# Designing a minibinder for a VRR-NUC domain

The target is a bacterial VRR-NUC domain-containing protein.

Target sequence: MRESGIQRNILKALNALPQTKAINLHGSAYMEAGTPDLLCVSKGRVYFLEVKRPGHKATSIQQHVQRAWRDAGARVAVVTSASEALQVVSQSYPDSNEG

Starting minibinder: DKDKEEEDDEDFLAAILEFVESVQKFFKEAKKVRKEARKNGNPEEVRKVLKKFKEKAKKFLEQLEALALRYKRDDSPGRRVIRVLKALLRAFFQ

Predicted structure:
Amino acid sequence: MRESGIQRNILKALNALPQTKAINLHGSAYMEAGTPDLLCVSKGRVYFLEVKRPGHKATSIQQHVQRAWRDAGARVAVVTSASEALQVVSQSYPDSNEG
Amino acid sequence: DKDKEEEDDEDFLAAILEFVESVQKFFKEAKKVRKEARKNGNPEEVRKVLKKFKEKAKKFLEQLEALALRYKRDDSPGRRVIRVLKALLRAFFQ
Repeated sequence: MRESGIQRNILKALNALPQTKAINLHGSAYMEAGTPDLLCVSKGRVYFLEVKRPGHKATSIQQHVQRAWRDAGARVAVVTSASEALQVVSQSYPDSNEG
Repeated sequence: DKDKEEEDDEDFLAAILEFVESVQKFFKEAKKVRKEARKNGNPEEVRKVLKKFKEKAKKFLEQLEALALRYKRDDSPGRRVIRVLKALLRAFFQ
């Protein structure tokens, strides 16, 4: 399955969750290289999701951009399926700001 | 009053989700206009489109500031959401 099909499945699954909105950033003309594929806001948390086919990893440019977004306060994950994306967004973990 | 605080949080989160939906609609429109501008190869139309997108981004940032004024609790998840969304809009529309 192509990454675009995986992205579509993830968006459908996330947007079915309560208090959640996920949007596709992929293909935006004015976004910098390495920008994550998806933005998701769920229950007051912000996620950037990088979508990869199974067995593929984030590039070094993507990893650099991911660090910048984590520093801004977002959670960033690499996911390969709707199940992984749901696990990331549904987890009740302390965020980076826990004291 | 804890019940009032919980309702304010729900209203704020709903407003944030509506804002994200507006951003999505704008990104979809921007993608379509960019695609057509590339096919036409008209640099003046591209510049006019970029100017419109920058003005819209300014309006989105103003909406985020207004939302931030409604939600002043320091340790809230809403504050982090606003910070990240501001960074996204600045990166997209500079």

Every structure and binding outcome here is a computed prediction, untested by experiment.

## The rim near target Gly73 and Tyr30

The first step, R80H, replaces a helix 3 arginine that forms a salt bridge with target Asp95. It leaves the design a roughly equal predicted binder, so the start remains the incumbent, the best design so far. His80 only grazes target Ala72 and Gly73, suggesting that the bridge contributes little.

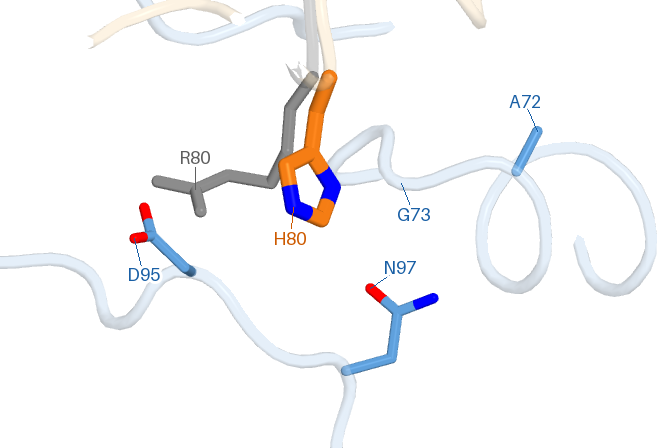
R80H, with the old side chain in gray, the new one in orange, and target Ala72, Gly73, Asp95 and Asn97 in blue. The close-ups each come from a single predicted structure, whose polar contacts are dashed; only those that persist from model to model count as bonds in the text.

L50F changes a helix 2 leucine resting against target Tyr30. In silico, it should lower affinity. Phe50 still meets the tyrosine, but binder Phe53 no longer does, and helix 1 contacts shift. The rigid ring may crowd its neighbors.

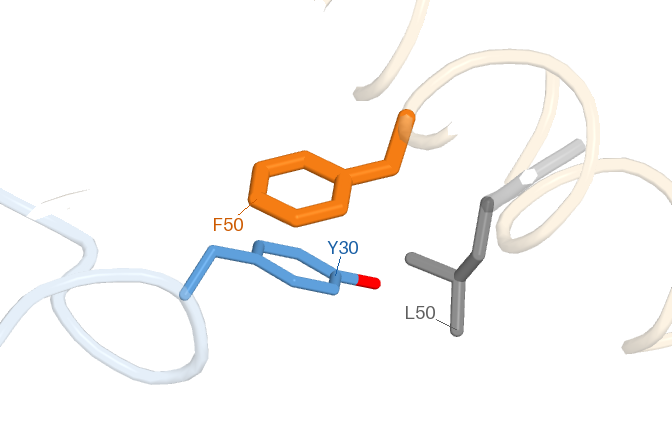
L50F beside target Tyr30, with the old binder overlaid on the new pose.

R34Q removes the charge from a helix 1 residue touching target Ala29. The modelled hold is neither tighter nor looser, and the incumbent stays. Gln34 keeps the contact, which apparently needs no charge.

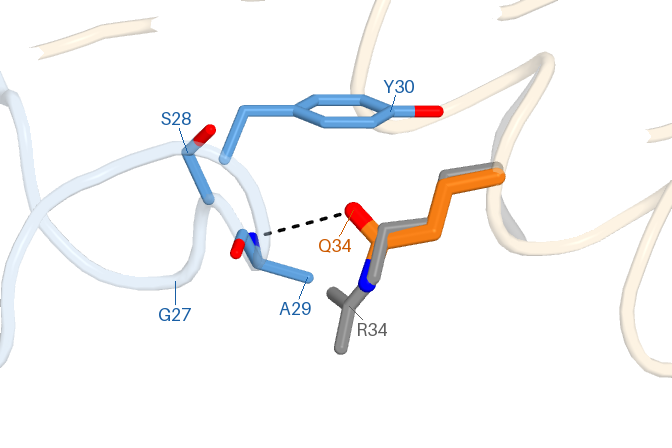
R34Q near target Gly27, Ser28, Ala29 and Tyr30.

K31R/R83M alters binder Lys31, which skims target His26 and Gly27, and binder Arg83, which hydrogen-bonds to the target's Ala72 backbone. The pair appears to have little effect on predicted binding and is set aside. Arg31 bonds to the His26 backbone and meets Gly27, while Met83 finds no lasting partner. Gain and loss may cancel, or both may be minor.

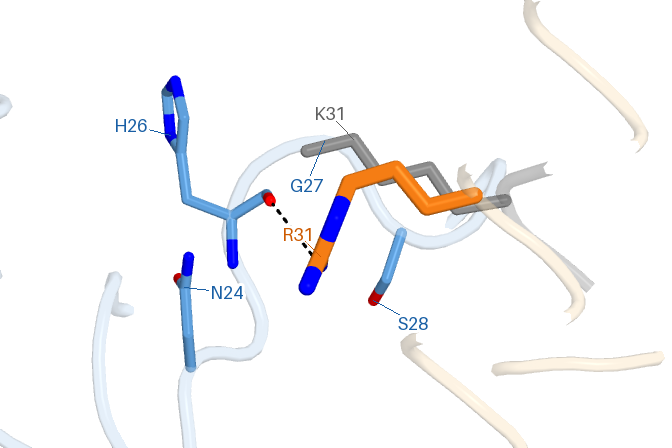
K31R near target Asn24, His26, Gly27 and Ser28.

## The target's strands and neighboring loops

V20I enlarges a helix 1 valine lying against target Lys21 and Ile23. On evaluation, it hurts predicted binding. Ile20 keeps both partners and adds target Val41, so the contacts alone do not explain the loss. Its stiff, branched shape may fit awkwardly.

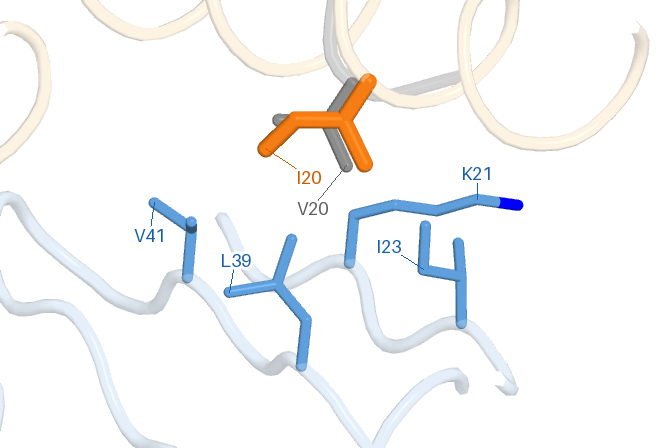
V20I among target Lys21, Ile23, Leu39 and Val41.

R34T/V84I changes binder Arg34, beside target Ala29, and helix 3's Val84, nestled among target Val46, Phe48, Trp69, Gly73 and Ala74. The result is a stronger predicted binder and the new incumbent. Thr34 hydrogen-bonds to target Tyr30, while Ile84 keeps the valine's partners and adds target Ala72. The new bond or a fuller hydrophobic pocket could be responsible, and this step cannot separate them.

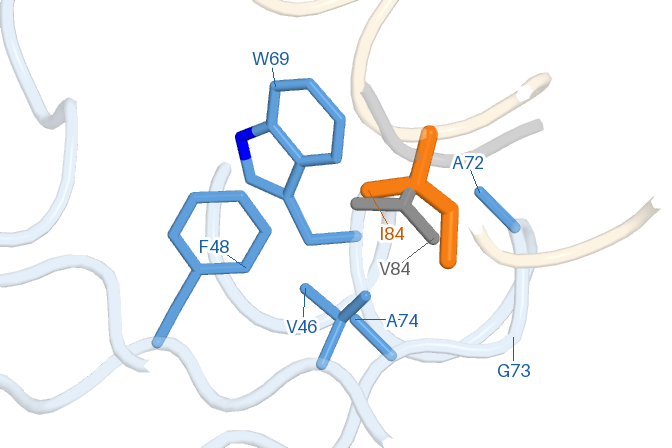
V84I among target Val46, Phe48, Trp69 and Ala72.

A30G strips the methyl from a helix 1 alanine that just brushes target Tyr30. In silico, affinity should hold steady, so alanine stays. The Gly30 backbone hydrogen-bonds to the tyrosine, a gain perhaps offset by glycine's tendency to loosen helices.

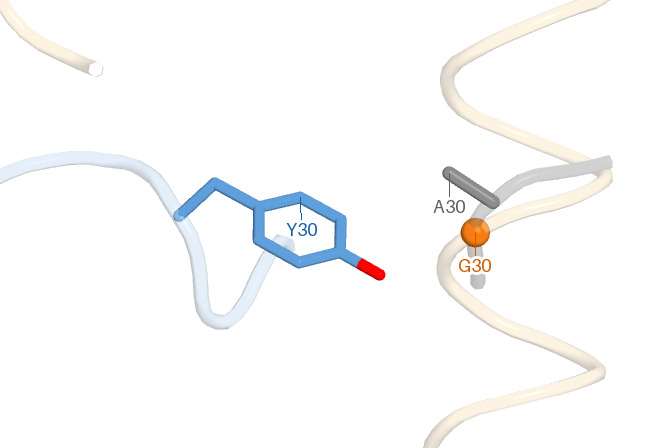
A30G beside target Tyr30.

L17A shortens a helix 1 leucine lying across target Gln19, Thr20 and Val41. The modelled hold becomes far looser. Ala17 makes only glancing contact with target Lys21. The leucine probably acts as an anchor, burying surface that a methyl group cannot reach.

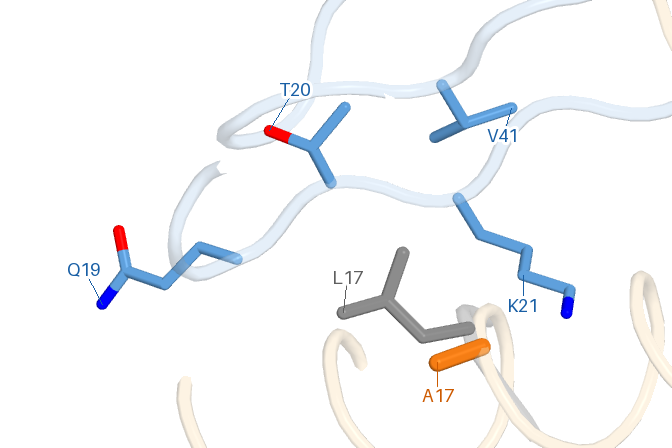
L17A facing target Gln19, Thr20, Lys21 and Val41.

F92H swaps a helix 3 ring that touches target Tyr30 and Met31. It appears to make little difference to predicted binding and is not kept. His92 retains both partners, so this spot seems to tolerate a more polar ring.

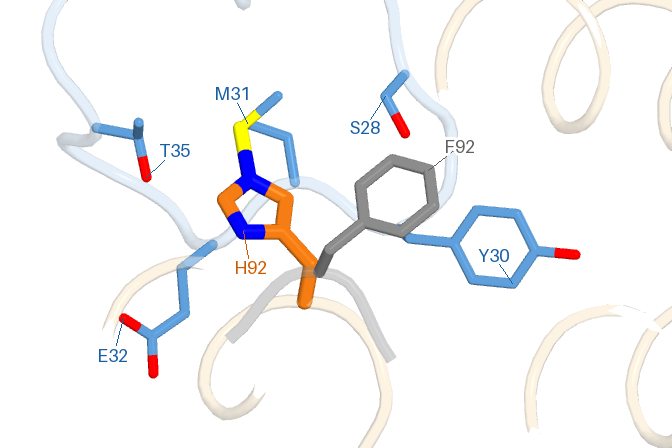
F92H near target Tyr30, Met31 and Glu32.

L17A/L88N replaces two binder leucines: Leu17, against target Gln19, Thr20 and Val41, and Leu88, against target Leu25, Met31 and Trp69. When evaluated, the pair badly hurts predicted binding. The binder cannot be placed reliably, so its new contacts are unknown. Polar asparagine probably suits that greasy patch poorly, but L17A alone already causes a large drop, leaving the share of L88N unclear.

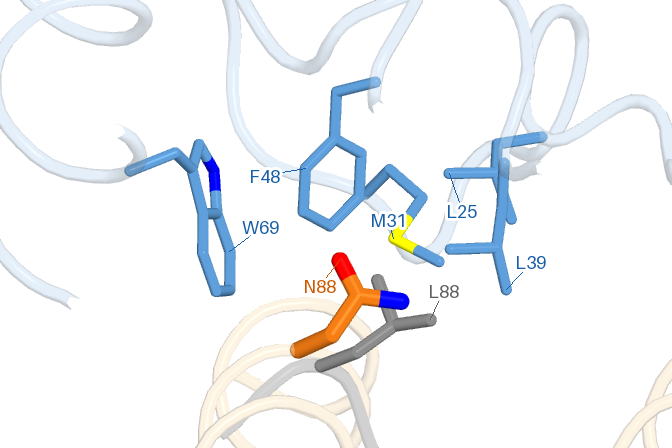
L88N overlaid on the earlier design's pose, near target Leu25, Met31, Leu39, Phe48 and Trp69.

## Binder helices 2 and 3

R80V replaces binder Arg80, which in this incumbent leans on target Gly73. The computed hold is about as tight as before, and arginine stays. Val80 meets the same glycine. Like the histidine variant, it suggests that this position asks little of its side chain.

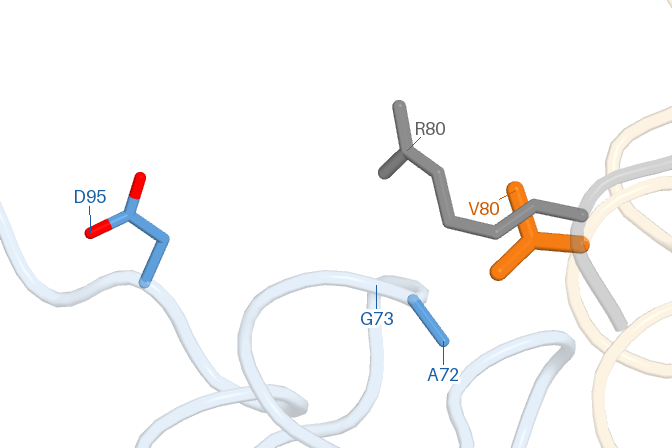
R80V near target Ala72, Gly73 and Asp95.

L50R puts a charged residue where binder Leu50 touches target Tyr30. It makes a stronger predicted binder and is carried forward. Arg50 keeps the contact, binder Thr34 now settles against target Ala29 and Tyr30, and binder Leu13 reaches target Gly44. Unlike phenylalanine, arginine is flexible and may lie along the tyrosine without crowding it, leaving its charged tip in water.

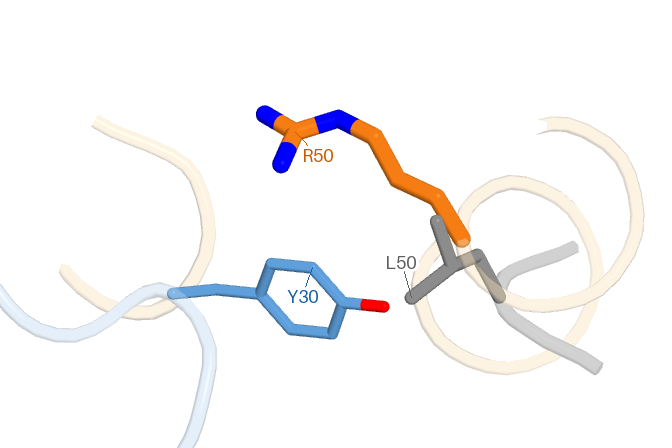
L50R beside target Tyr30.

I84F enlarges binder Ile84, which touches target Val46, Phe48, Trp69 and Ala72 through Ala74. In silico, it should reduce affinity. Phe84 retains only target Val46, Ala72 and Ala74, losing the aromatic partners. A pocket that accepts valine and isoleucine seems too cramped for a ring.

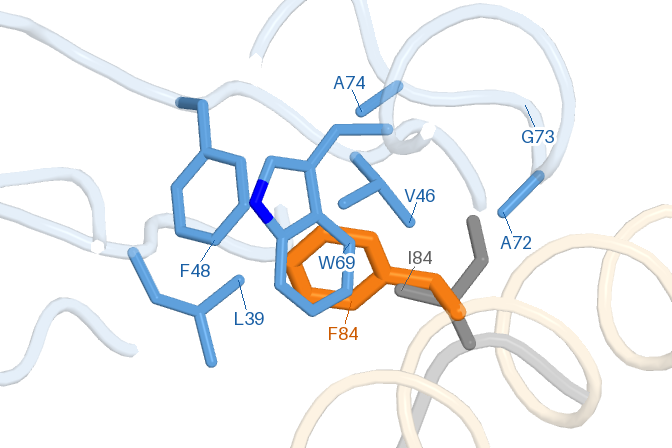
I84F among target Val46, Phe48, Trp69, Ala72 and Ala74.

## Target Lys43, target Met31 and a binder loop

L13R/A91M changes helix 1's Leu13, against target Lys43 and Gly44, and helix 3's Ala91, which scarcely reaches target Tyr30 and Met31. The pair appears to improve predicted binding and becomes the incumbent. Arg13 keeps the leucine's partners and hydrogen-bonds to the Lys43 backbone, while Met91 lies against Met31. Longer reach plausibly helps, though neither replacement is tested alone.

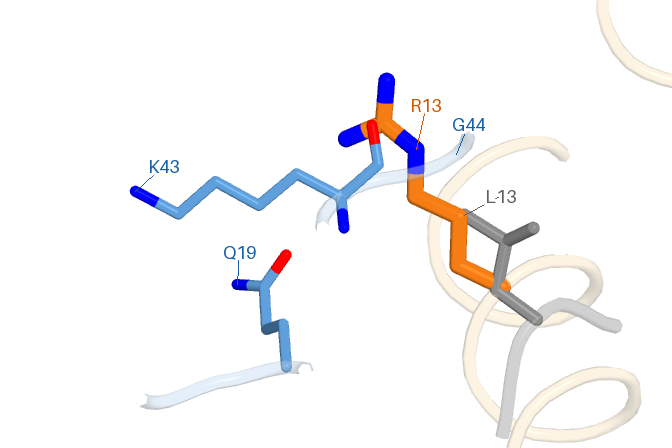
L13R near target Gln19, Lys43 and Gly44.

R73N alters a binder loop residue with no persistent target contact. On evaluation, it neither helps nor hurts predicted binding and is dropped. Asn73 also stays clear of the target, which likely explains the indifference.

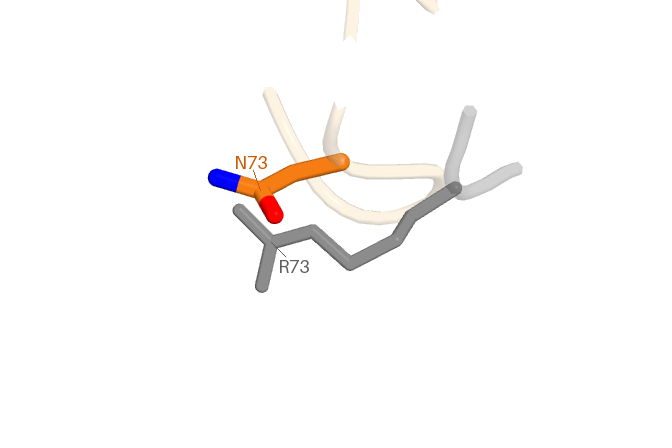
R73N, with the old binder overlaid on the new pose and no target residue close enough to draw.

## The hydrophobic face around target Ile23 and Leu25

F27H/R83Q replaces binder Phe27, which covers target Ile23, Leu25 and Met31, and binder Arg83, bonded to the target's Ala72 backbone. This leaves a weaker predicted binder. His27 stays against Leu25 and bonds to its backbone but gives up Ile23 and Met31. Gln83 disengages, and binder Thr34 loses its bond to target Tyr30. Since losing Arg83 is tolerated alongside K31R, reduced hydrophobic cover is the likelier cause, though it is not isolated.

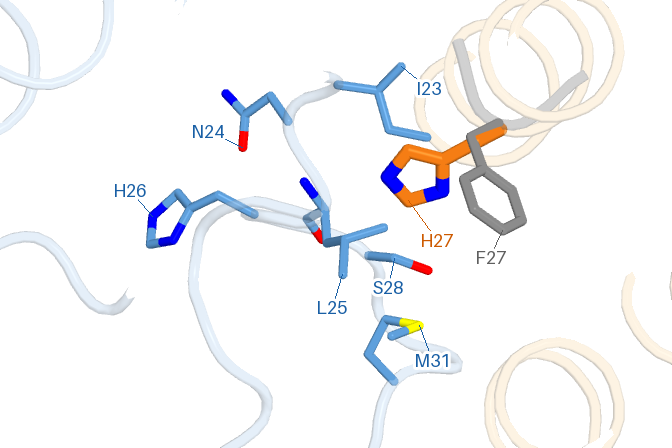
F27H near target Ile23, Leu25, His26 and Met31.

V20M lengthens binder Val20, still against target Lys21 and Ile23. In silico, it should raise affinity, and it joins the incumbent. Met20 also reaches target Leu39 and Val41, although binder Leu17 lets go of the latter. Binder Arg13 gains a hydrogen bond to target Gln19, and binder Glu21 a salt bridge to target Lys21. Unbranched methionine probably follows the strands' surface in a way isoleucine cannot.

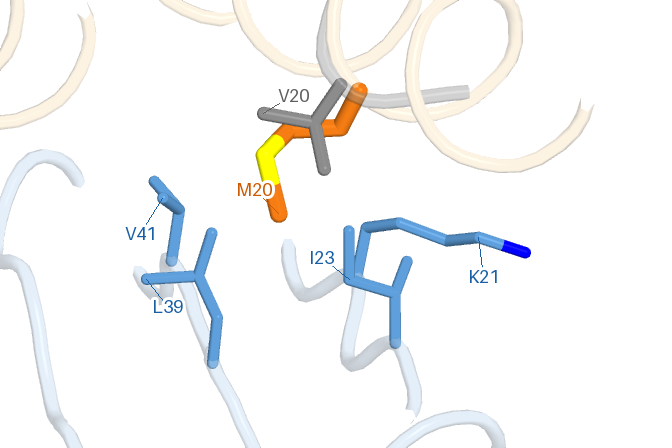
V20M among target Lys21, Ile23, Leu39 and Val41.

V81T/L88F changes helix 3's Val81, on target Val46, and Leu88, on target Leu25, Met31 and Trp69. When evaluated, the pair hurts predicted binding. Thr81 adds a hydrogen bond to the target's Gly44 backbone and Phe88 adds target Leu39 and Phe48, yet binder Lys31, Thr34 and Met91 all lose packing along the target loop from Gly27 to Met31. The ring may wedge the surfaces apart, or the hydroxyl may be costly to bury.

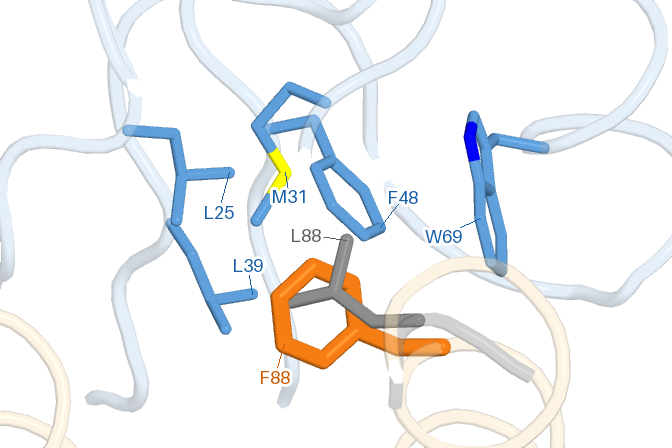
L88F among target Leu25, Met31, Leu39, Phe48 and Trp69.

## The whole interface

The best design carries L13R/V20M/R34T/L50R/V84I/A91M and is predicted to bind far better than the start.

Final sequence: DKDKEEEDDEDFRAAILEFMESVQKFFKEAKKVTKEARKNGNPEEVRKVRKKFKEKAKKFLEQLEALALRYKRDDSPGRRVIRILKALLRMFFQ

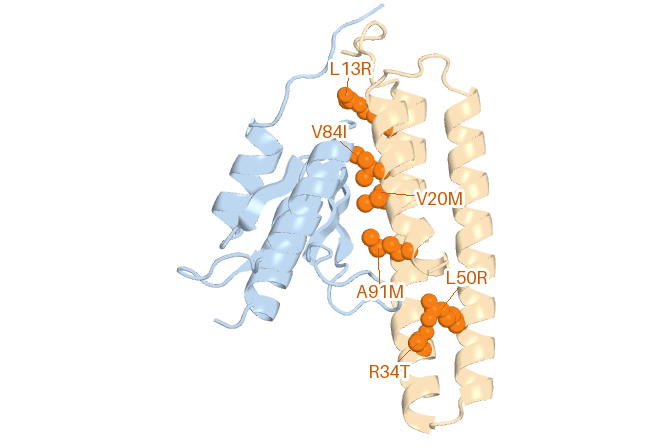
The final complex, with the target in pale blue, the binder in pale orange and side chains that differ from the start as orange spheres.

The predictions favor a hydrophobic core built from binder helices 1 and 3. Helix 1 offers leucine at 17 and flexible methionine at 20 to the target's strands, and phenylalanine at 27 to target Ile23, Leu25 and Met31. Helix 3 does best with medium-sized aliphatic residues, Val81, Ile84 and Leu88, across target Val46, Phe48 and Trp69, with binder Met91 alongside.

Around that core, the favored design uses polar side chains. Binder Arg13 bonds to target Gln19 and Lys43, binder Glu21 and Gln24 engage target Lys21, and binder Thr34 and Arg50 flank target Tyr30. Binder positions 30, 73, 80 and 92 tolerate the replacements tried.

The predictions argue most strongly against shrinking binder Leu17. They also disfavor isoleucine at 20, phenylalanine at 50 or 84, and the pairs F27H/R83Q and V81T/L88F. On this surface, a side chain's shape seems to matter more than how many neighbors it touches.